The target is 50S ribosomal protein L29 from Bacillaceae.

Target sequence: MKHNLSLMEQNTLSRLRREEQSLQLQLDSLGRRLHFLRRIKQTYSDRHTHDHYQKKMGDVLREMQHLHRKLMMNRSKQEAISGAEPVKEEA

Starting nanobody, numbered sequentially along the chain: QVQLVESGGGLVQPGGRLRLSCAASGFTFPPYYMQWYRQSPGTERELVAAIFIRDGRTDYGDSVKGRFTISRDNAKTTVYLEMNSLKPEDTATYYCSAFVLFEEYWGRGTQVTVSS

Predicted structure:
Amino acid sequence: MKHNLSLMEQNTLSRLRREEQSLQLQLDSLGRRLHFLRRIKQTYSDRHTHDHYQKKMGDVLREMQHLHRKLMMNRSKQEAISGAEPVKEEA
Amino acid sequence: QVQLVESGGGLVQPGGRLRLSCAASGFTFPPYYMQWYRQSPGTERELVAAIFIRDGRTDYGDSVKGRFTISRDNAKTTVYLEMNSLKPEDTATYYCSAFVLFEEYWGRGTQVTVSS
């Protein structure tokens, strides 16, 4: 059930939605980067190349985790204003 | 529980076609991408196709470009692999995978055999 939102609440929610969209686009980009780093790592057999790209993949994963936490916080703030339930994460 | 279930494999003649499906369930957050891999006995697993779930961009292994098409169902977390102009070299177990919440999940595979 939606309740009526004040103008201040509407403005805050609009900002949060724009921020959510930006975080989502960054995560999409990092997901694509992770995919192609894995392809490069799988293409070469030497250990130096594997270790190099494995390290790069680890950095990308760490950044994705950071941005995902921000995304979940953002969605929680939106729910607190609008009354919608947050998206549940499964481990 | 996250689950990936492949279906649609079978025996087909050279030049034939098949359509594989991968139904994904148990995710609270959508996958960033889903993929098809394949493996023949005595070989390493190789990428066949990938699709990025939010924007629909695709990527293909060199050996299947122009013959295979990966697609998704907008209403479900289901991906398909349309396989055309099949060759004996395409004989393999085909696996679906999904990258979600920083983990890669794998299905159990479906067998595709291309033989006269």

All structures and binding effects described here are predicted by computation, and none has been measured.

## Mutant 1: positions 29 and 59

Changing the nanobody's Phe29 to Tyr and Asp59 to Met is predicted to impair binding severely relative to the starting design, our first reference. Phe29, in CDR1, rests against target His68, Leu71 and Met72. Asp59, in CDR2, hydrogen-bonds to target His35, touches Phe36 and forms a salt bridge with Arg39. The mutant cannot be placed reliably, so either the added hydroxyl or the lost charge could be responsible.

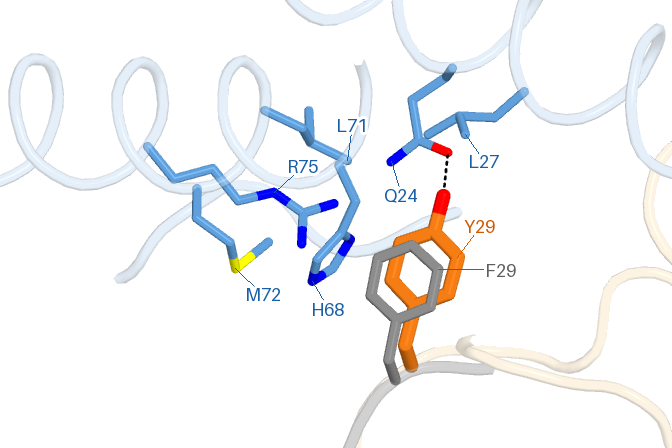
Phe29 to Tyr near target His68, Leu71 and Met72, with the old side chain gray, the new one orange and target residues blue. Here and below, any dashes link polar atoms that lie close in one sampled model; the description keeps to bonds found in a majority of the models.

## Mutant 2: positions 29 and 102

Phe29 to Gly with Phe102 to Tyr gives a large predicted loss of binding. Glycine has no side chain to replace the ring and makes no lasting contact. In CDR3, Tyr102 keeps phenylalanine's contacts with target Gln65 and His68 but loses Met64. Both mutations thus give up hydrophobic packing, a likely cost.

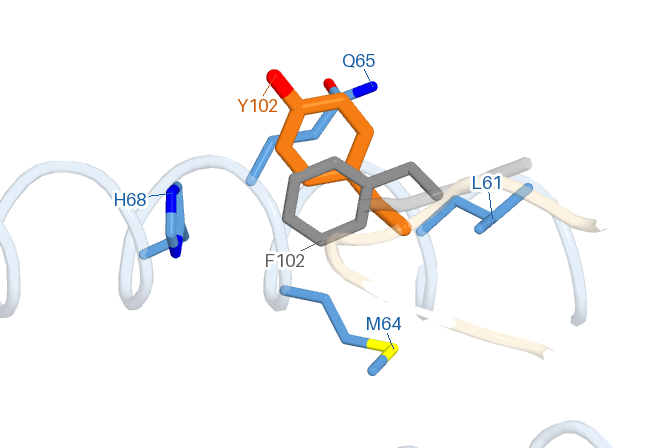
Phe102 to Tyr beside target Met64, Gln65 and His68.

## Mutant 3: positions 30 and 102

Pro30 to Ile with Phe102 to Pro is predicted to improve binding, and this mutant becomes the reference. Pro30 has no stable contact, whereas Ile30 reaches target Glu89 and Glu90. Pro102 retains only target Gln65, but neighboring Leu101 adds Met64 and Gln65 to its His68 contact. Nanobody Tyr33 gains a hydrogen bond to target Arg38, while Phe29 loses Leu71. Proline may shape CDR3 so that leucine packs more fully, though neither mutation can be credited alone.

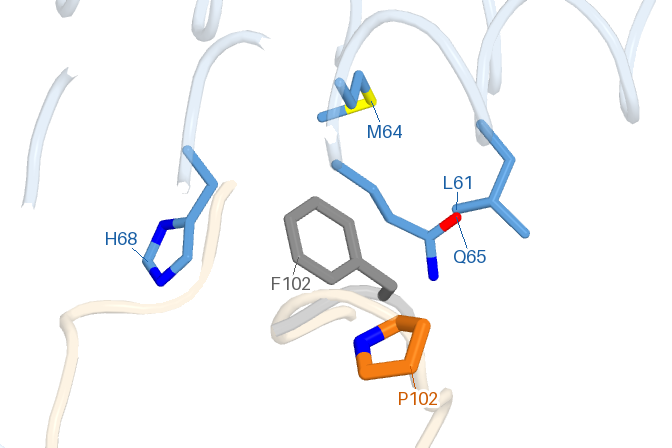
Phe102 to Pro beside target Met64, Gln65 and His68.

## Mutant 4: positions 50 and 102

Predicted binding falls sharply with Ala50 to His and Pro102 to Met. In the reference, Ala50 of CDR2 only grazes target His35, and Pro102 lies against Gln65. No dependable complex emerges for the mutant. Histidine may crowd a space suited to a methyl group, or methionine may loosen the loop.

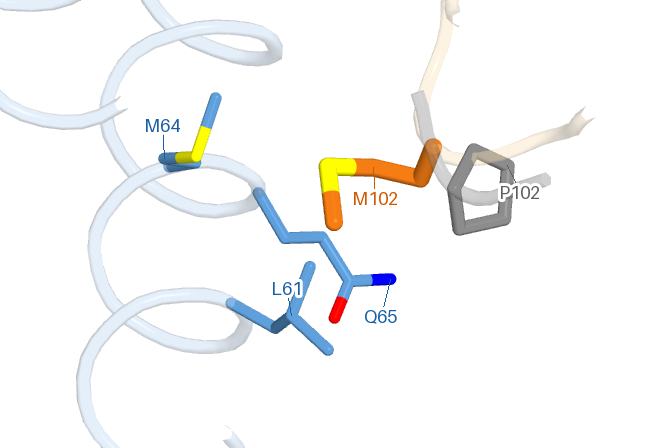
Pro102 to Met near target Leu61, Met64 and Gln65.

## Mutant 5: positions 54 and 55

Arg54 to Tyr with Asp55 to Gln is predicted to impair binding greatly. These CDR2 residues complement the target's charges: Arg54 pairs with Asp28 and Glu89, and Asp55 with Arg32. Tyr54 touches only target Gln24, while Gln55 lies against Leu25 and Asp28. Nearby contacts shift, and nanobody Tyr32 gains a hydrogen bond to target His68, but this apparently cannot repay the lost salt bridges.

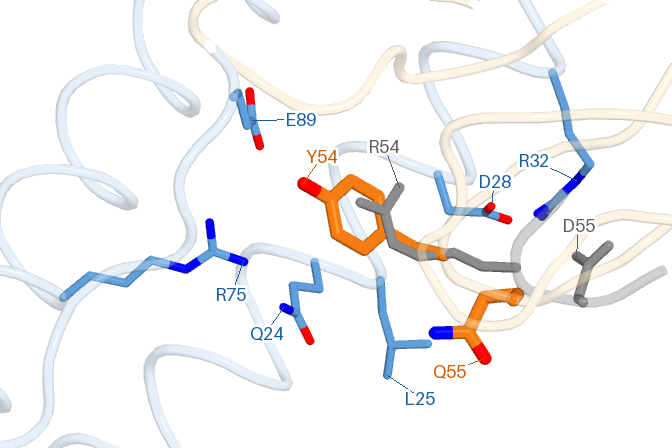
Arg54 to Tyr and Asp55 to Gln near target Gln24, Asp28, Arg32 and Glu89.

## Mutant 6: positions 101 and 102

Mutating Leu101 to Tyr and Pro102 to Thr weakens predicted binding. Leucine spans target Met64, Gln65 and His68, whereas tyrosine meets only His68. Thr102 contacts Met64 and Gln65, and Phe29 picks up target Arg75, without making up the difference. The compact leucine and rigid proline may simply fit this helical surface better.

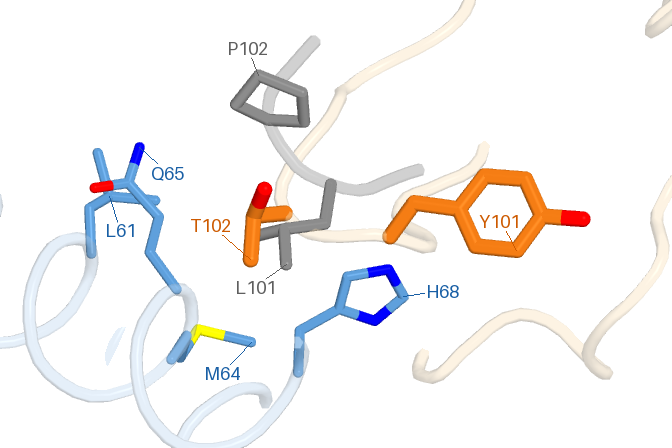
Leu101 to Tyr and Pro102 to Thr beside target Met64, Gln65 and His68.

## Mutant 7: positions 27 and 104

Phe27 to Met with Glu104 to Leu improves predicted binding, and both mutations pass into the new reference. Phe27, in CDR1, only brushes target Ala91, and Met27 has no persistent contact; framework Lys76 now meets Ala91. In CDR3, Leu104 packs against target Arg38 in place of glutamate's salt bridge, and Tyr33 loses its hydrogen bond to that arginine. Exposed salt bridges can be worth little because water competes for the charges, so nonpolar packing may serve as well here. The contacts do not settle which mutation helps.

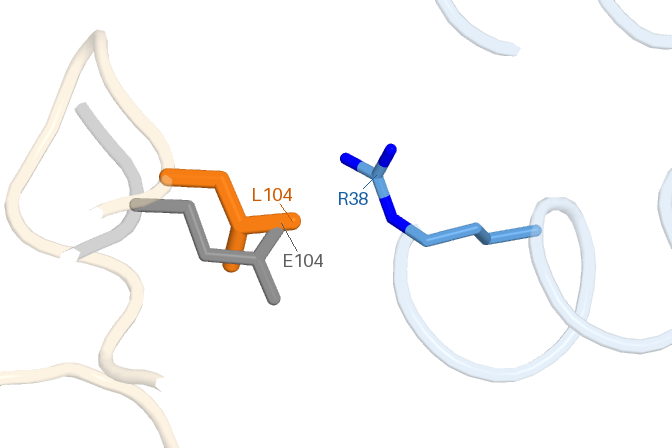
Glu104 to Leu beside target Arg38.

## Mutant 8: positions 33 and 54

A large drop in predicted binding follows Tyr33 to Leu with Arg54 to Lys. Tyr33, in CDR1, normally lies against target Gly31 and His35. The mutant docks differently, with Leu33 on target Ser76 and Lys77 and Lys54 just reaching Glu9. Keeping a positive charge at position 54 is not enough to hold the original arrangement, at least without the ring at 33.

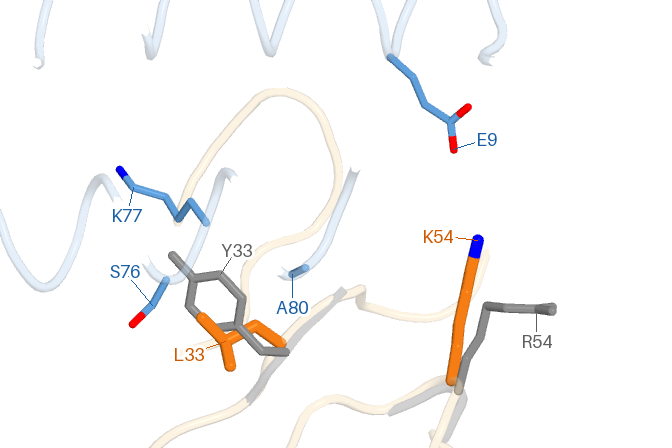
Tyr33 to Leu and Arg54 to Lys near target Glu9, Ser76 and Lys77, with the old binder laid onto the new pose.

## Mutant 9: positions 32 and 33

Tyr32 to Phe with Tyr33 to His leaves predicted binding essentially unchanged, and the reference is kept. Phe32 touches target Leu27 and Met64 just as tyrosine does, suggesting that the hydroxyl is dispensable. His33 loses target Gly31, keeps His35 and hydrogen-bonds to Arg38. Both replacements preserve a flat ring, which may be why they are tolerated.

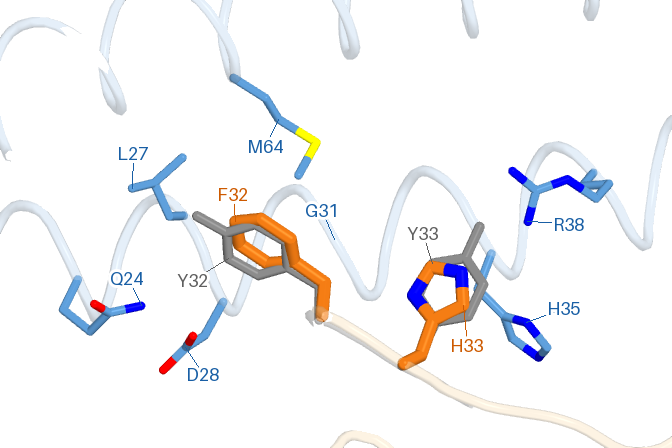
Tyr32 to Phe and Tyr33 to His near target Leu27, His35, Arg38 and Met64.

## Mutant 10: positions 35 and 52

Gln35 to Asp with Phe52 to Ile is predicted to impair binding severely. The nanobody's Gln35 makes only marginal contact with target His35, while Phe52 in CDR2 covers target Arg32, His35 and Phe36. The mutant has no convincing binding geometry. Isoleucine may fail to replace the broad ring, or aspartate may put a charge in a sheltered spot.

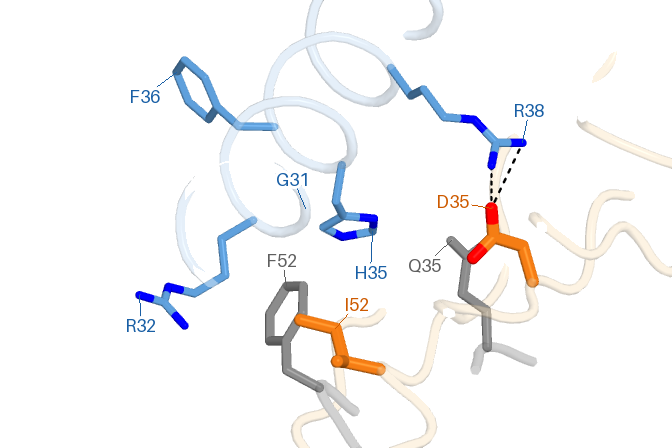
Phe52 to Ile and Gln35 to Asp near target Arg32, His35 and Phe36.

## Mutant 11: positions 55 and 101

With Asp55 to Ser and Leu101 to Phe, the nanobody is predicted to bind less well. Serine gives up the salt bridge to target Arg32. Phe101 keeps leucine's partners and adds target Leu61, and Tyr33 regains its hydrogen bond to Arg38. However, Pro102 loses target Gln65 and Arg54 no longer packs against Glu89. A wider reach at 101 seems not to offset these losses.

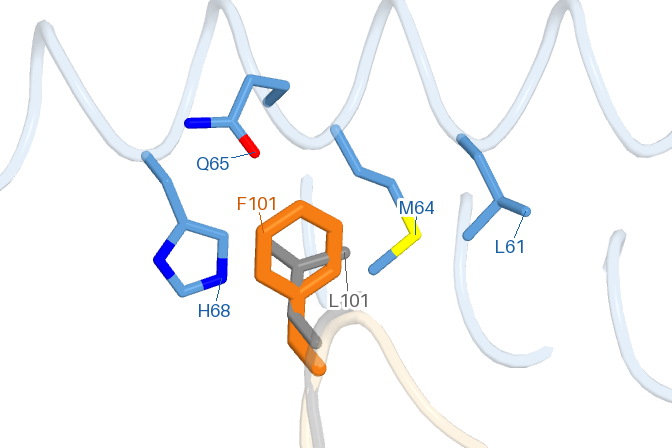
Leu101 to Phe beside target Leu61, Met64, Gln65 and His68.

## Mutant 12: positions 33 and 54

Tyr33 to Asp with Arg54 to Val greatly impairs predicted binding. The mutations remove the ring over target Gly31 and His35 and the salt bridges to Asp28 and Glu89. Aspartate could also be repelled by target Asp28, but the mutant's placement is too uncertain to tell.

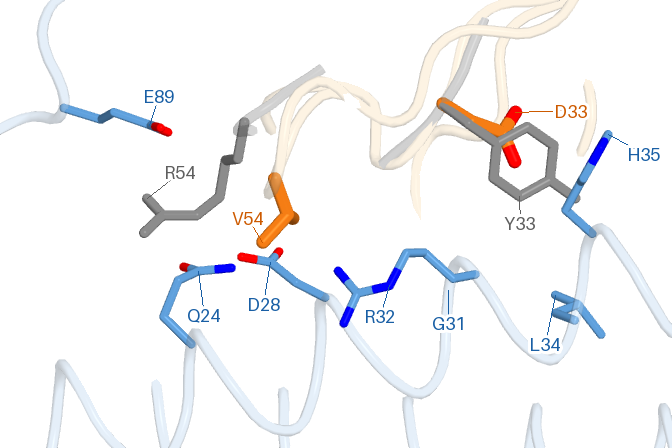
Arg54 to Val and Tyr33 to Asp near target Asp28, Gly31, His35 and Glu89, with the mutant laid onto the earlier design's pose.

## Mutant 13: positions 33 and 52

Predicted binding is much poorer with Tyr33 to Leu and Phe52 to Gln. Both original rings contact target His35. Without them the nanobody shifts, putting Leu33 against target Ser76 and Gln52 against Ala80. Because Arg54 is intact here, the shift suggests that its salt bridges cannot hold the site without the aromatic packing.

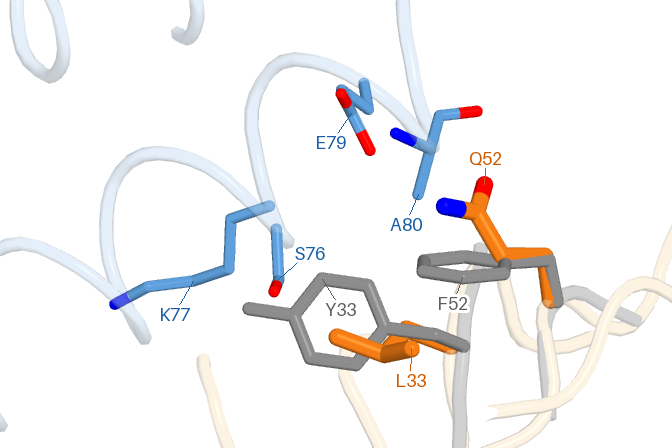
Phe52 to Gln and Tyr33 to Leu near target Ser76 and Ala80, with the old binder laid onto the new pose.

## Mutant 14: positions 54 and 101

Arg54 to Gly with Leu101 to Gly is predicted to impair binding heavily. Glycine can replace neither arginine's charge pairing with target Asp28 and Glu89 nor leucine's packing on Met64, Gln65 and His68. It also makes loops more flexible, which may contribute to the lack of a well-defined complex.

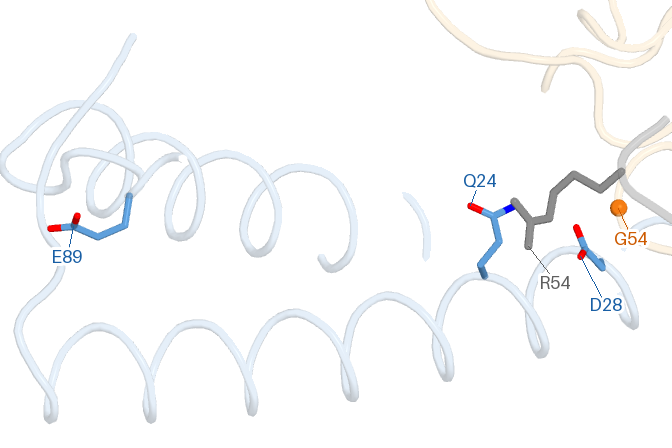
Arg54 to Gly near target Gln24, Asp28 and Glu89.

## Mutant 15: positions 55 and 59

Asp55 to Ala with Asp59 to Ile brings a steep decline in predicted binding. The aspartates pair with target Arg32 and Arg39 respectively, and Asp59 also hydrogen-bonds to His35. Nonpolar replacements can do neither, and the mutant finds no reliable position. This basic stretch of helix appears to favor acidic partners.

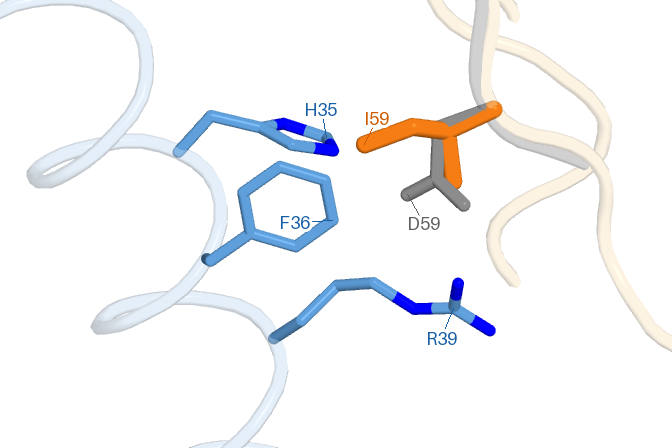
Asp59 to Ile near target His35, Phe36 and Arg39, with the mutant laid onto the earlier design's pose.

## Mutant 16: positions 33 and 57

Tyr33 to Met with Arg57 to Ile is predicted to impair binding markedly. Met33 keeps target His35 but loses Gly31. Arg57, in CDR2, packs against target Arg32 despite their like charges, whereas isoleucine hardly reaches it. Nanobody Tyr32, Phe52 and Arg54 also lose packing on target Met64, Phe36 and Glu89 respectively. Any relief of repulsion seems outweighed by a looser fit.

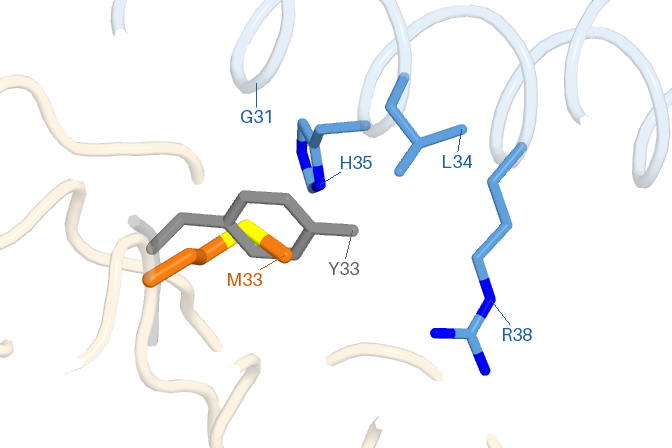
Tyr33 to Met near target Gly31, Leu34, His35 and Arg38.

## Mutant 17: positions 32 and 101

Tyr32 to Asp with Leu101 to Arg strongly impairs predicted binding. Both original residues touch target Met64, and Tyr32 also meets Leu27. The mutant yields no trustworthy structure, but charges on this largely nonpolar patch would probably shed water without adequate compensation.

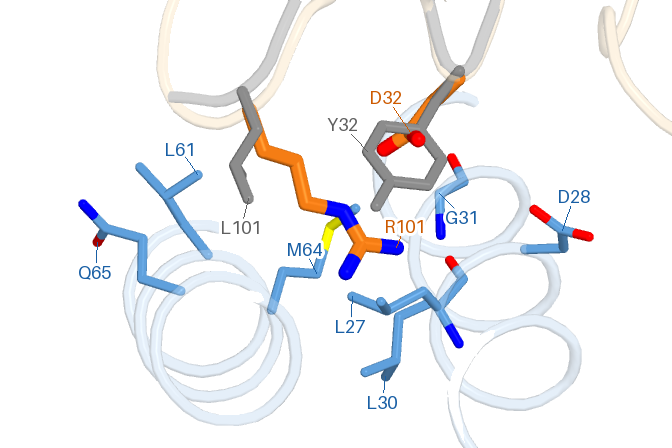
Leu101 to Arg and Tyr32 to Asp near target Leu27, Leu61 and Met64, with the mutant laid onto the earlier design's pose.

## The resulting design

Mutant 7 is the best design overall, with a confidently modelled interface and better predicted binding than the start. It carries Phe27 to Met, Pro30 to Ile, Phe102 to Pro and Glu104 to Leu. Neither Met27 nor Ile30 is among its stable contacts, so their contributions remain unclear.

Final sequence: QVQLVESGGGLVQPGGRLRLSCAASGMTFIPYYMQWYRQSPGTERELVAAIFIRDGRTDYGDSVKGRFTISRDNAKTTVYLEMNSLKPEDTATYYCSAFVLPELYWGRGTQVTVSS

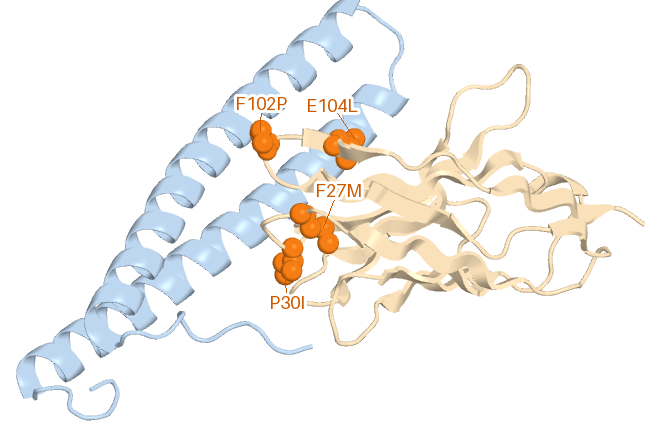
The final complex, with the target pale blue, the nanobody pale orange and side chains that differ from the start as orange spheres.

## What the target favors

Because every mutant carries two mutations, preferences at single positions are inferences. Along the target helix from Gln24 to Arg39, the predictions favor complementary charges in CDR2: Arg54 facing target Asp28 and the loop residue Glu89, Asp55 facing Arg32, and Asp59 facing Arg39 and His35. They also favor rings against target His35, with phenylalanine at nanobody position 52 and tyrosine or histidine at 33.

Around target Leu27 and from Leu61 to Met72, they favor hydrophobic packing by Phe29, tyrosine or phenylalanine at 32, and Leu101 beside Pro102. Phe99, never mutated, adds contacts with target Leu34, Leu61 and Met64. Leucine can serve at 104 against target Arg38.

The predictions argue against neutralizing the CDR2 salt bridges, removing the rings at 33 and 52, substituting glycine for contact residues, or placing charges against the patch around target Met64.